# Mutating an antibody Fv against a Nudix hydrolase domain

The target is a Nudix hydrolase domain-containing protein from Hyphomicrobiales.

Target sequence: MRRVPPRGQMSGMWLLRSLLPIAPFVRRLRHGMTLGVRAIAIRDDRVLLVRHTYTPGWHLPGGGVDVGETAEAAARRELMEEANARATGPLLLHGVFFNPRVGGRDHVVCFRVGDFEQGPLPGPTFEIAEVGTFPLGALPPDTTTSTRRRLEELASGRAPDDCW

Starting heavy (HC) and light (LC) chains, each numbered sequentially: VH: EVQLVESGGGLVQPGRSLRLSCTASGFDSSSIALDWVRQAPGKGLEWVAEIRRFVGKIHTEYAESVKGRFTISRDDSKSIVYLQMNSLRTEDTALYYCTRGTFRYDNNNIYLISEVWGKGTTVTVSS VL: DIQMTQSPSSVSASVGDRVTITCRASQSSDYNLNWYQQKPGKAPKLLIYKRNNLESGVPSRFSGSGSGTDFTLTISSLQPEDFASYFCQQQDGNTQTFGGGTKVEME

The two are predicted to dock like this:
């Protein structure tokens, strides 16, 4: 004999069945993760860095990966948009990093940029306060720790870390 | 033009100490690497020590033959790098060069190239 | 530490000769292998950096090759000013090691 569910559960069962088509959508909203990209662009002894208007410190150029684009395409796009630098060859994967600073929901794909064409450094925008190139031996004092770690990995030959 | 001038060499007895100086001109010493390389009479080159500033940190490293006896340091306000040599031995007798390196990048690694050499300063350790 | 074995220790050659000098590293570290020239009474001068790149102002008769543990400096046609000593140098992360040197002498 089949058990008859409690009154509230019978109503909840009909509601749950009505919501099944949207359950994957709700799950995505609750458990979704973001993917960002960063680009290491070095010419001679100078690295290309940016300062955002709303966060402290100097960072590698980069941003979020948009729907419908690859991580490499996002890195190329951000490099051009933020620094007026056009990569002219393939980007090389440096590593994939967990970024704990965004609620444990973010990963960063970091690329090394080979040859690129540098246009005039852009002036300030709504999102970017400054863009510059800096000697590897004399980075700005407020260069982020994550930026320093990536550069140290290139200089030491150590495997990339797991965290940004 | 970049120039490096070594000084402080001389004749000393085994077990004594000596401090070499390398004075740099024509560039910002805070953004560079400096190395000491020695050459015993009639012999090849031997790397001794390195001090460098990279990504906001000061790094030092020593050859195994001098570790614990030699100390490299820098005074950026004077653009001078020092090599303090303690417990000197007869095998430390050499012409001591300082060298300057710059960082280069090859799309995979950042590496150091020693471009500029001083003329050297002679250290003789003899009883 | 990486040990660098350089050979030969000396070579007698004439102007116009092809001279080949080799270095062997005890461990592979390919990204910073350099070659230096030292004339008597002078400080060393960089010729080749990162295995096969000519430093600015170095004549094209100099070339570098190799990878892994085996590296070669070649002088395709020896000139009078090329009689000197030659050293390889490898950087392994934090340390540097020079080869024992090769003296190129007039025959």
């Amino acid at each position: 004999m089949r058990r008859v569910p409690p009154r509230g559960q019978m109503s909840g069962m009909w509601l749950l069945r009505s919501l099944l088509p949207i359950a994957p959508f709700v799950r995505r909203l609750r458990h979704g993760m973001t993917l960002g990209v960063r680009a290491i662009a070095i010419r001679d002894d100078r690295v290309l860095l940016v300062r955002h208007t709303y966060t402290p410190g100097w960072h590698l150029p980069g941003g979020g990966v948009d729907v419908g684009e690859t991580a490499e395409a996002a890195a190329r796009r951000e490099l051009m948009e933020e620094a007026n630098a056009r990569a002219t060859g393939p980007l090389l994967l440096h590593g994939v990093f967990f970024n704990p600073r965004v609620g444990g929901r973010d990963h960063v794909v970091c690329f090394r940029v080979g040859d690129f064409e540098q246009g005039p450094l852009p002036g300030p925008t709504f999102e970017i306060a400054e863009v510059g190139t800096f000697p590897l031996g004399a980075l700005p004092p407020d260069t982020t720790t994550s930026t320093r770690r990536r550069l140290e990995e290139l200089a030491s030959g150590r495997a990339p870390d797991d965290c940004w | 033009e970049v120039q490096l001038v070594e000084s402080g060499g001389g004749l000393v007895q085994p077990g004594r100490s000596l401090r070499l100086s390398c004075t740099a001109s024509g560039f910002d010493s805070s953004s560079i690497a400096l190395d000491w390389v020695r050459q015993a009479p009639g012999k090849g080159l031997e790397w001794v020590a390195e001090i460098r500033r990279f990504v906001g940190k000061i790094h030092t490293e020593y050859a195994e033959s001098v570790k614990g006896r030699f100390t490299i340091s820098r005074d950026d306000s004077k653009s001078i790098v020092y090599l303090q040599m303690n417990s000197l031995r007869t095998e430390d007798t050499a012409l001591y060069y300082c060298t300057r390196g710059t960082f280069r990048y090859d799309n995979n690694n950042i590496y150091l190239i020693s471009e500029v050499w001083g003329k050297g300063t002679t250290v003789t350790v003899s009883s | 530490d990486i040990q660098m074995t350089q050979s030969p220790s000396s070579v007698s050659a004439s102007v116009g000769d092809r001279v080949t000098i080799t270095c062997r590293a005890s461990q592979s570290s390919d990204y910073n292998l350099n070659w230096y020239q030292q004339k008597p009474g002078k400080a060393p001068k960089l010729l080749i950096y990162k295995r096969n790149n000519l430093e600015s102002g170095v004549p094209s008769r100099f070339s570098g090759s190799g990878s892994g543990t085996d590296f070669t400096l070649t002088i395709s046609s020896l000139q009078p000013e090329d009689f000197a000593s030659y050293f390889c140098q490898q950087q392994d992360g934090n340390t540097q090691t020079f080869g024992g040197g090769t003296k190129v002498e007039m025959e």

Every structure and binding outcome here comes from computation, not experiment.

## Round 1: HC Gly56Asn / LC Ser29Ile

Problem: HC Gly56 in CDR-H2 grazes target Arg148, and LC Ser29 in CDR-L1 has no stable contact. What do larger side chains do?

Solution: The variant scores far below the baseline, the starting design, and cannot be placed reliably. The HC loop may need glycine's flexibility.

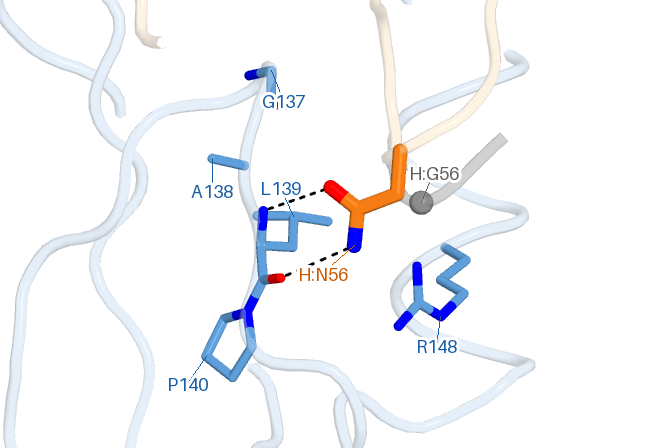
HC Gly56Asn (old side chain gray, new orange) near target Leu139 and Arg148 (blue). The close-ups each come from a single predicted structure, whose polar contacts are dashed; only those that persist from model to model count as bonds in the text.

## Round 2: HC Gly56Leu/Asn108Arg

Problem: HC Gly56 skims target Arg148, while HC Asn108 in CDR-H3 hydrogen-bonds to target Arg112. How do leucine and arginine fare?

Solution: Predicted affinity is far lower, with no dependable binding geometry. Repulsion between the arginines could contribute, as could losing glycine.

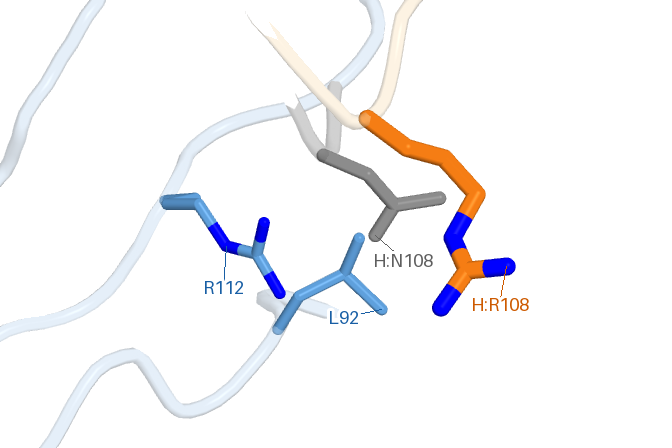
HC Asn108Arg beside target Leu92 and Arg112.

## Round 3: HC Ser30Asp/Val55Ile

Problem: HC Ser30 in CDR-H1 brushes target Gly137. HC Val55 nestles among target Leu139, Arg148, Leu151 and Glu152, its backbone hydrogen-bonding to Leu136 and Arg148. Do aspartate and isoleucine help?

Solution: This pair scores below the baseline. Isoleucine keeps valine's contacts, but HC Asp30 makes none, and HC Phe54 loses target Glu152. Although HC Tyr105 gains target Leu154, the extra bulk may disturb CDR-H2.

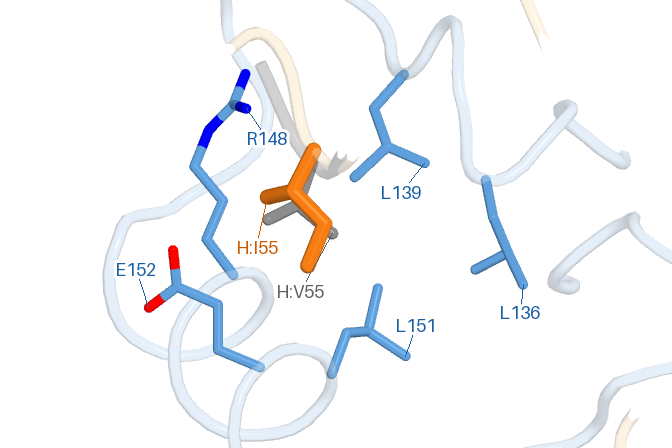
HC Val55Ile among target Leu136, Leu139, Arg148 and Leu151.

## Round 4: HC Tyr105Phe/Asn107Ser

Problem: In CDR-H3, HC Tyr105 rests on target Ile42. HC Asn107 touches target Gly114, and its backbone hydrogen-bonds to target Arg112. What follows from trimming both?

Solution: Predicted affinity falls sharply. No trustworthy complex emerges, so contacts cannot show which mutation matters.

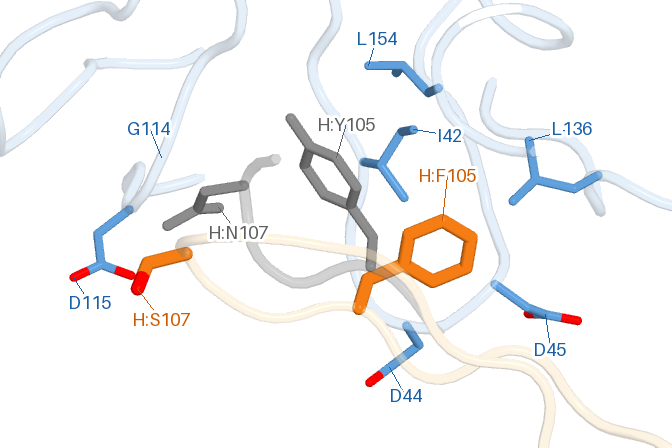
HC Tyr105Phe/Asn107Ser, overlaid on the baseline pose, near target Ile42 and Gly114.

## Round 5: HC Phe54Trp/Asn107Asp

Problem: HC Phe54 lies against target Leu136, Leu151, Glu152 and Ala155, and HC Asn107 meets target Arg112 and Gly114. Do a larger ring and an acid suit them?

Solution: The design scores far below the baseline, and its placement is uncertain. Tryptophan may be too large, though aspartate could also be responsible.

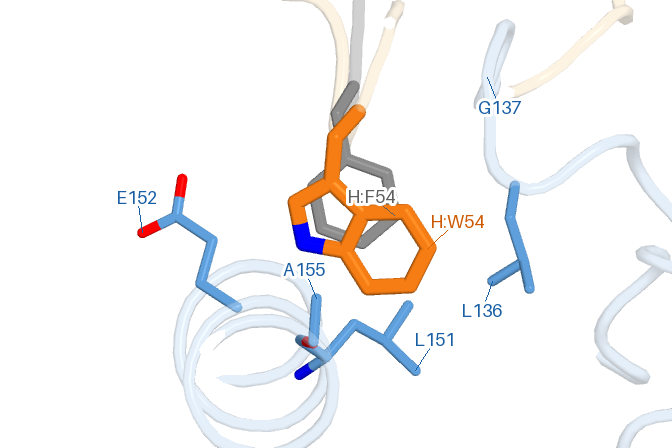
HC Phe54Trp beside target Leu136, Leu151 and Ala155.

## Round 6: HC Ser31Thr/Phe103Leu

Problem: HC Ser31 in CDR-H1 contacts target Gly137, and HC Phe103 in CDR-H3 covers target Leu136. How do threonine and leucine compare?

Solution: They give much lower predicted affinity and no reliable pose. Leucine may cover the hydrophobic surface less well than a ring, but its effect is not isolated.

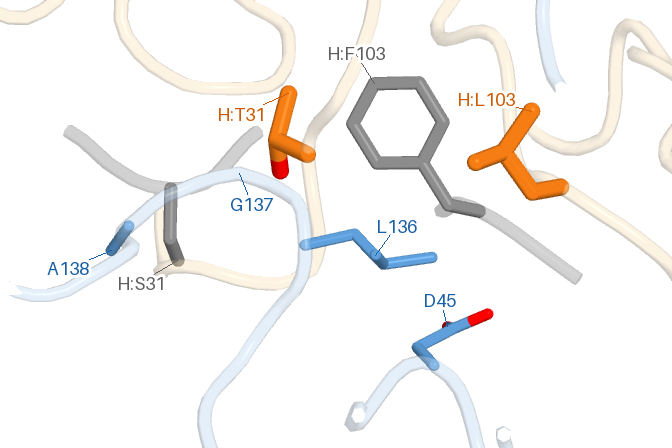
HC Ser31Thr/Phe103Leu near target Leu136 and Gly137.

## Round 7: HC Tyr105Phe/Asn108Ile

Problem: HC Tyr105 touches target Ile42, and HC Asn108 hydrogen-bonds to target Arg112. What if both become nonpolar?

Solution: The result scores far below the baseline, without a convincing complex. Isoleucine's side chain cannot hydrogen-bond, and Tyr105Phe, shared with round 4, is also suspect.

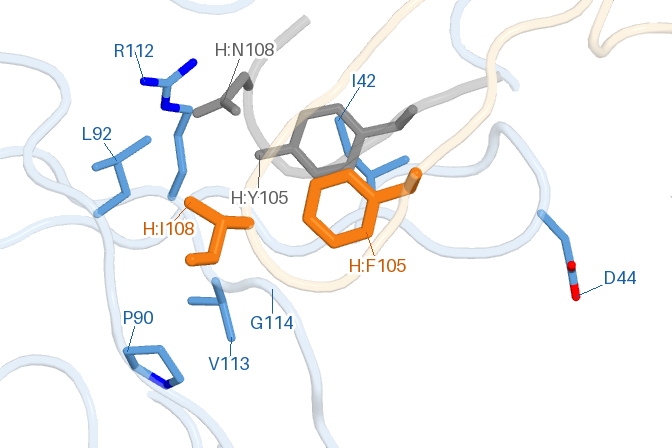
HC Tyr105Phe/Asn108Ile near target Ile42 and Arg112.

## Round 8: LC Asn52Ser/Gly93Trp

Problem: Neither LC Asn52 in CDR-L2 nor LC Gly93 in CDR-L3 consistently reaches the target. Do serine and tryptophan matter here?

Solution: Predicted affinity is far higher, and both mutations enter the baseline. LC Trp93 reaches target Ala155, while LC Ser52 stays out of contact. HC Tyr105 gains target Leu154, and HC Ile110 gains target Leu151. The large ring probably extends hydrophobic packing along this helix, though neither mutation is tested alone.

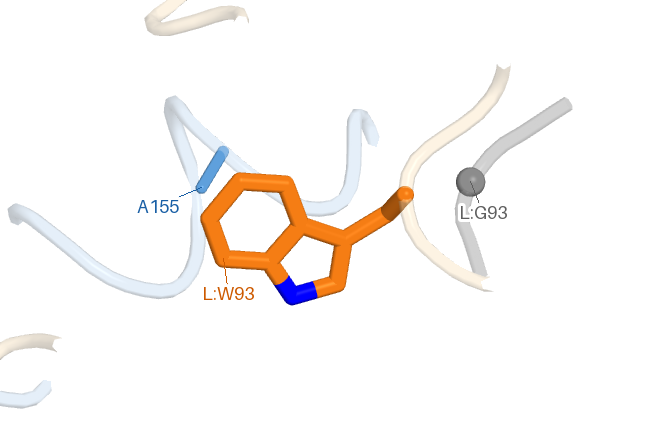
LC Gly93Trp beside target Ala155.

## Round 9: HC Asn107Ser / LC Arg51Ala

Problem: HC Asn107 now hydrogen-bonds to both target Arg112 and Gly114, while LC Arg51 in CDR-L2 has no lasting contact. What does shortening both do?

Solution: The variant scores about level with the baseline and is not kept. HC Ser107 retains the backbone bond to target Arg112 but loses Gly114, and HC Tyr105 loses target Leu154. Those lost contacts appear dispensable.

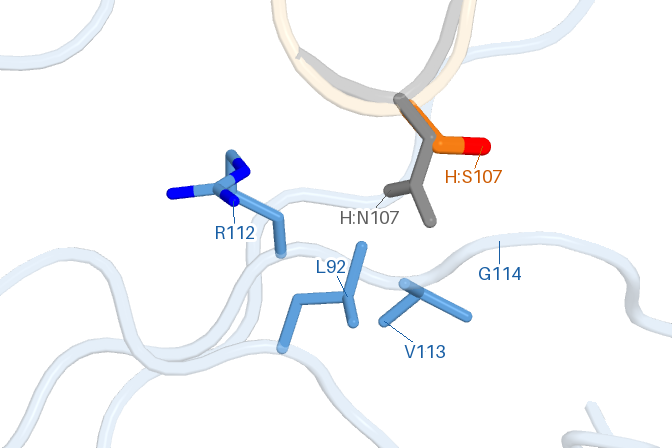
HC Asn107Ser near target Arg112 and Gly114.

## Round 10: HC Arg53Ser/Asn107Ser

Problem: HC Arg53 in CDR-H2 leans on target Gly137, and HC Asn107 bonds to target Arg112 and Gly114. How do two serines fare?

Solution: This design scores above the baseline and replaces it. HC Ser53 only grazes target Gly137, and the other changes repeat round 9. That comparison suggests removing HC Arg53 helps, although no new contact explains why.

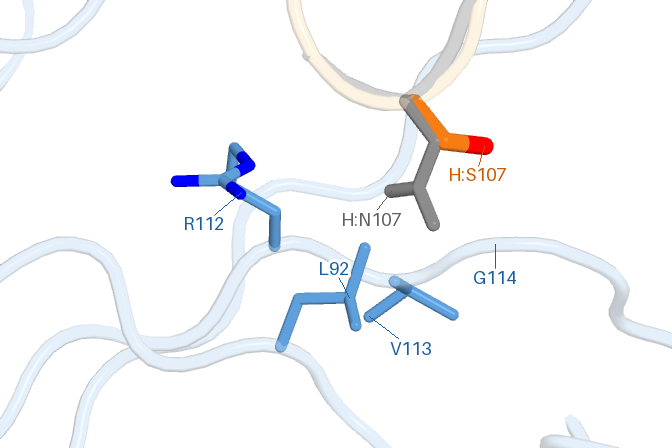
HC Asn107Ser beside target Arg112, Val113 and Gly114.

## Round 11: HC Tyr105Phe/Asp106Thr

Problem: HC Tyr105 sits on target Ile42, while HC Asp106 has no regular target partner. What happens without the ring's hydroxyl and the neighboring charge?

Solution: Predicted affinity is much lower. HC Phe105 adds target Leu154, but HC Ser107 and Asn109 lose hydrogen bonds to target Arg112 and Leu154, respectively. HC Asn108 now bonds to target Arg112 through its backbone, suggesting an unfavorable loop rearrangement.

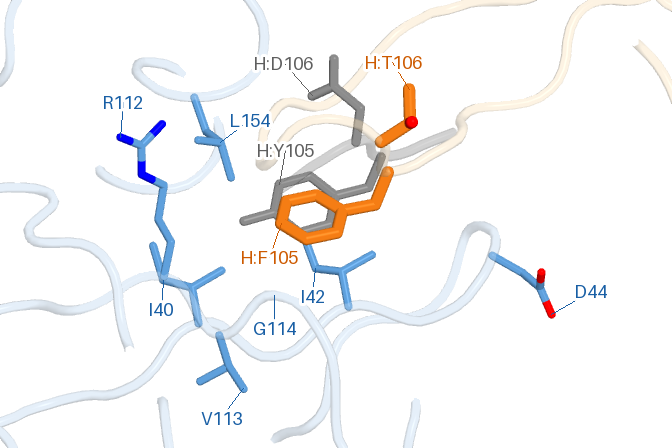
HC Tyr105Phe/Asp106Thr near target Ile42, Arg112 and Leu154.

## Round 12: HC Asn108Tyr/Ile110Trp

Problem: HC Asn108 bonds to target Arg112. HC Ile110 in CDR-H3 fits among target Ile42, Leu136, Leu151, Leu154 and Ala155, with a backbone hydrogen bond to Leu154. Do aromatics suit these positions?

Solution: They score far below the baseline. HC Tyr108 spreads over target Pro90 to Leu92 and Arg112 to Gly114, but HC Trp110 loses target Leu151 and the backbone bond. HC Phe103, Ser107 and Asn109 also lose contacts, so the bulk probably displaces the loop.

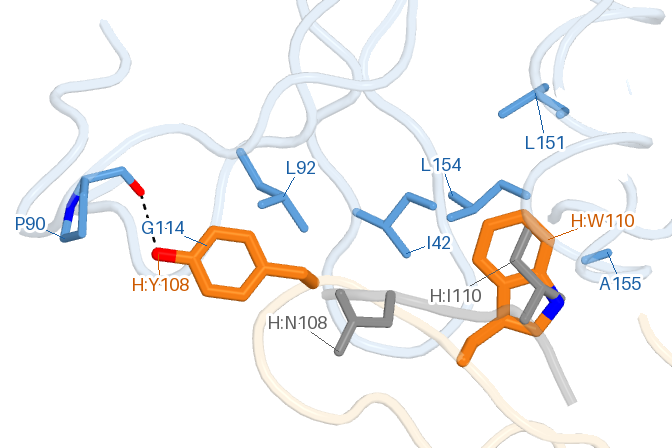
HC Asn108Tyr/Ile110Trp near target Ile42, Pro90 and Leu154.

## Round 13: HC Phe54Met/Phe103Arg

Problem: Both HC phenylalanines touch target Leu136, and HC Phe54 also meets the target helix. Can methionine and arginine stand in?

Solution: Predicted affinity drops steeply, and the pose is unresolved. Flexible side chains, one charged, probably suit this hydrophobic patch poorly.

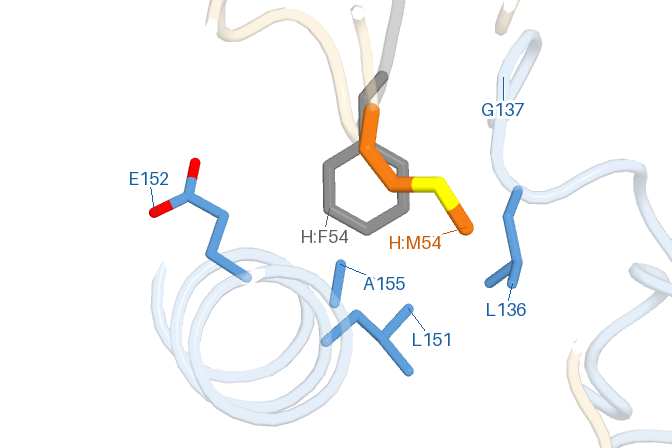
HC Phe54Met near target Leu136 and Leu151.

## Round 14: HC Ser53Gln/Ile110Met

Problem: HC Ser53 skims target Gly137, and HC Ile110 occupies the patch around target Leu154. What do longer side chains bring?

Solution: The pair scores far below the baseline, with no credible placement. Isoleucine's branched shape may matter, or HC position 53 may prefer a small residue.

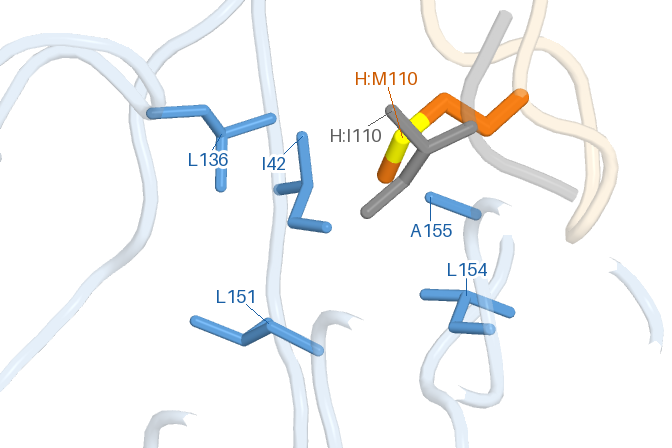
HC Ile110Met among target Ile42, Leu136 and Leu154.

## Round 15: HC Gly56Ala/Asn108Asp

Problem: HC Gly56 brushes target Arg148, and HC Asn108 bonds to target Arg112. What do an added methyl and a negative charge do?

Solution: Predicted affinity is lower. HC Asp108 forms a salt bridge with target Arg112 and HC Ser53 bonds to target Gly137, but HC Val55 loses its backbone bond to target Arg148. Disturbing CDR-H2 may outweigh the gains.

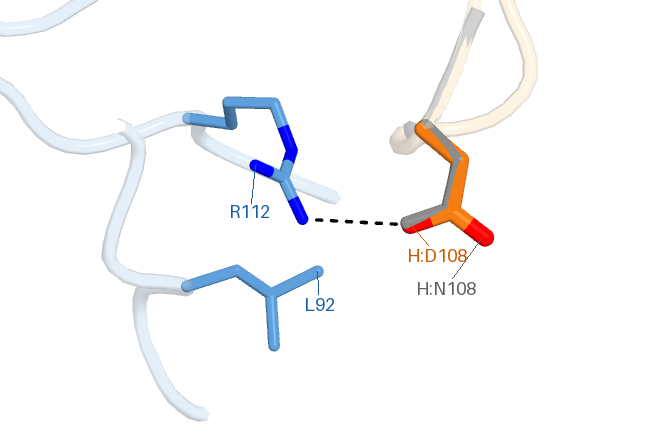
HC Asn108Asp beside target Leu92 and Arg112.

## Round 16: HC Ser30Ile/Tyr105Gln

Problem: HC Ser30 lightly touches target Gly137 and Ala138, and HC Tyr105 rests on target Ile42. How do isoleucine and glutamine perform?

Solution: Together they score far below the baseline. HC Gln105 keeps target Ile42 and bonds to the backbone of Val113, while HC Ile30 lacks stable contacts. HC Asn108 loses its bond to target Arg112, and HC Ile110 loses target Leu151. Tyrosine may brace CDR-H3.

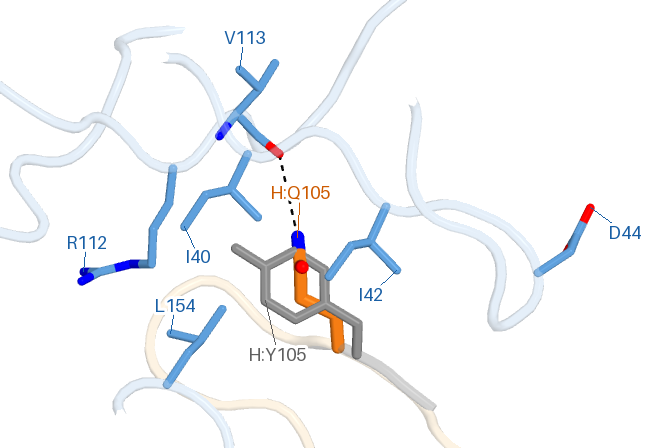
HC Tyr105Gln near target Ile42 and Val113.

## Round 17: HC Phe54Tyr/Ile110Leu

Problem: HC Phe54 and Ile110 share target Leu136, Leu151 and Ala155. What comes of adding a hydroxyl to one and moving the other's branch?

Solution: Predicted affinity is far lower. HC Tyr54 bonds to the backbone of target Leu151 but loses Glu152. HC Leu110 keeps only target Leu136 and Ala155, and HC positions 108 to 110 lose their hydrogen bonds. Precise shape seems important here.

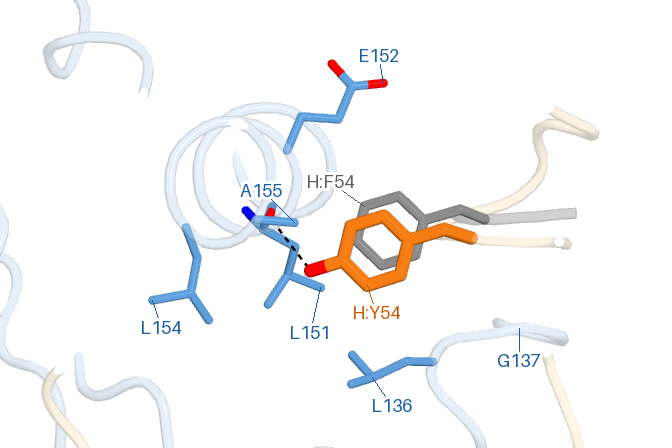
HC Phe54Tyr near target Leu136, Leu151 and Glu152.

## The resulting design

The best design comes from round 10. It carries HC Arg53Ser/Asn107Ser and LC Asn52Ser/Gly93Trp, scores far above the start, and has a confidently predicted interface.

Final sequences: VH: EVQLVESGGGLVQPGRSLRLSCTASGFDSSSIALDWVRQAPGKGLEWVAEIRSFVGKIHTEYAESVKGRFTISRDDSKSIVYLQMNSLRTEDTALYYCTRGTFRYDSNNIYLISEVWGKGTTVTVSS VL: DIQMTQSPSSVSASVGDRVTITCRASQSSDYNLNWYQQKPGKAPKLLIYKRSNLESGVPSRFSGSGSGTDFTLTISSLQPEDFASYFCQQQDWNTQTFGGGTKVEME

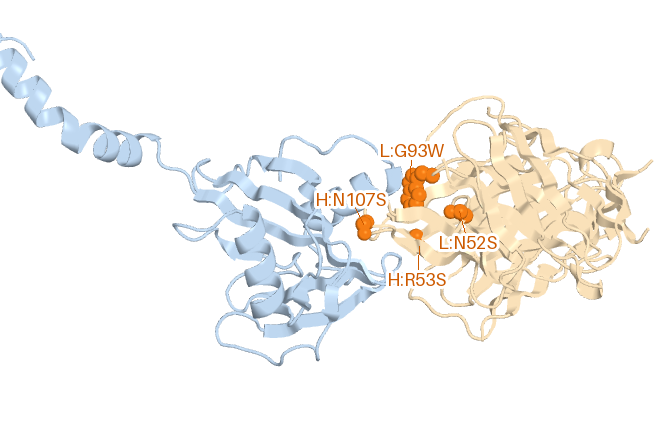
The final complex, with the target pale blue, the binder pale orange and mutated side chains as orange spheres.

## What does this target want from a binder?

The predictions favor closely fitted hydrophobic side chains over target Ile42, Leu136 and the helix around Leu151 to Ala155. Aromatic HC Phe54, Phe103 and Tyr105 and branched HC Val55 and Ile110 supply them, while LC Trp93 extends the cover across target Ala155 and Ser156.

Polar contacts surround this core. HC Val55 bonds through its backbone to target Leu136 and Arg148, and HC Asn109 and Ile110 bond to the backbone of target Leu154. The HC Ser107 backbone and HC Asn108 amide hold target Arg112, while positive HC Lys57 pairs with target Glu152.

The predictions also favor small residues at HC 53 and 56. They argue against replacing HC Phe54, Gly56, Phe103, Tyr105, Asn108 or Ile110, even conservatively, although paired mutations leave individual blame uncertain. Added contacts score best when the existing hydrogen bonds survive.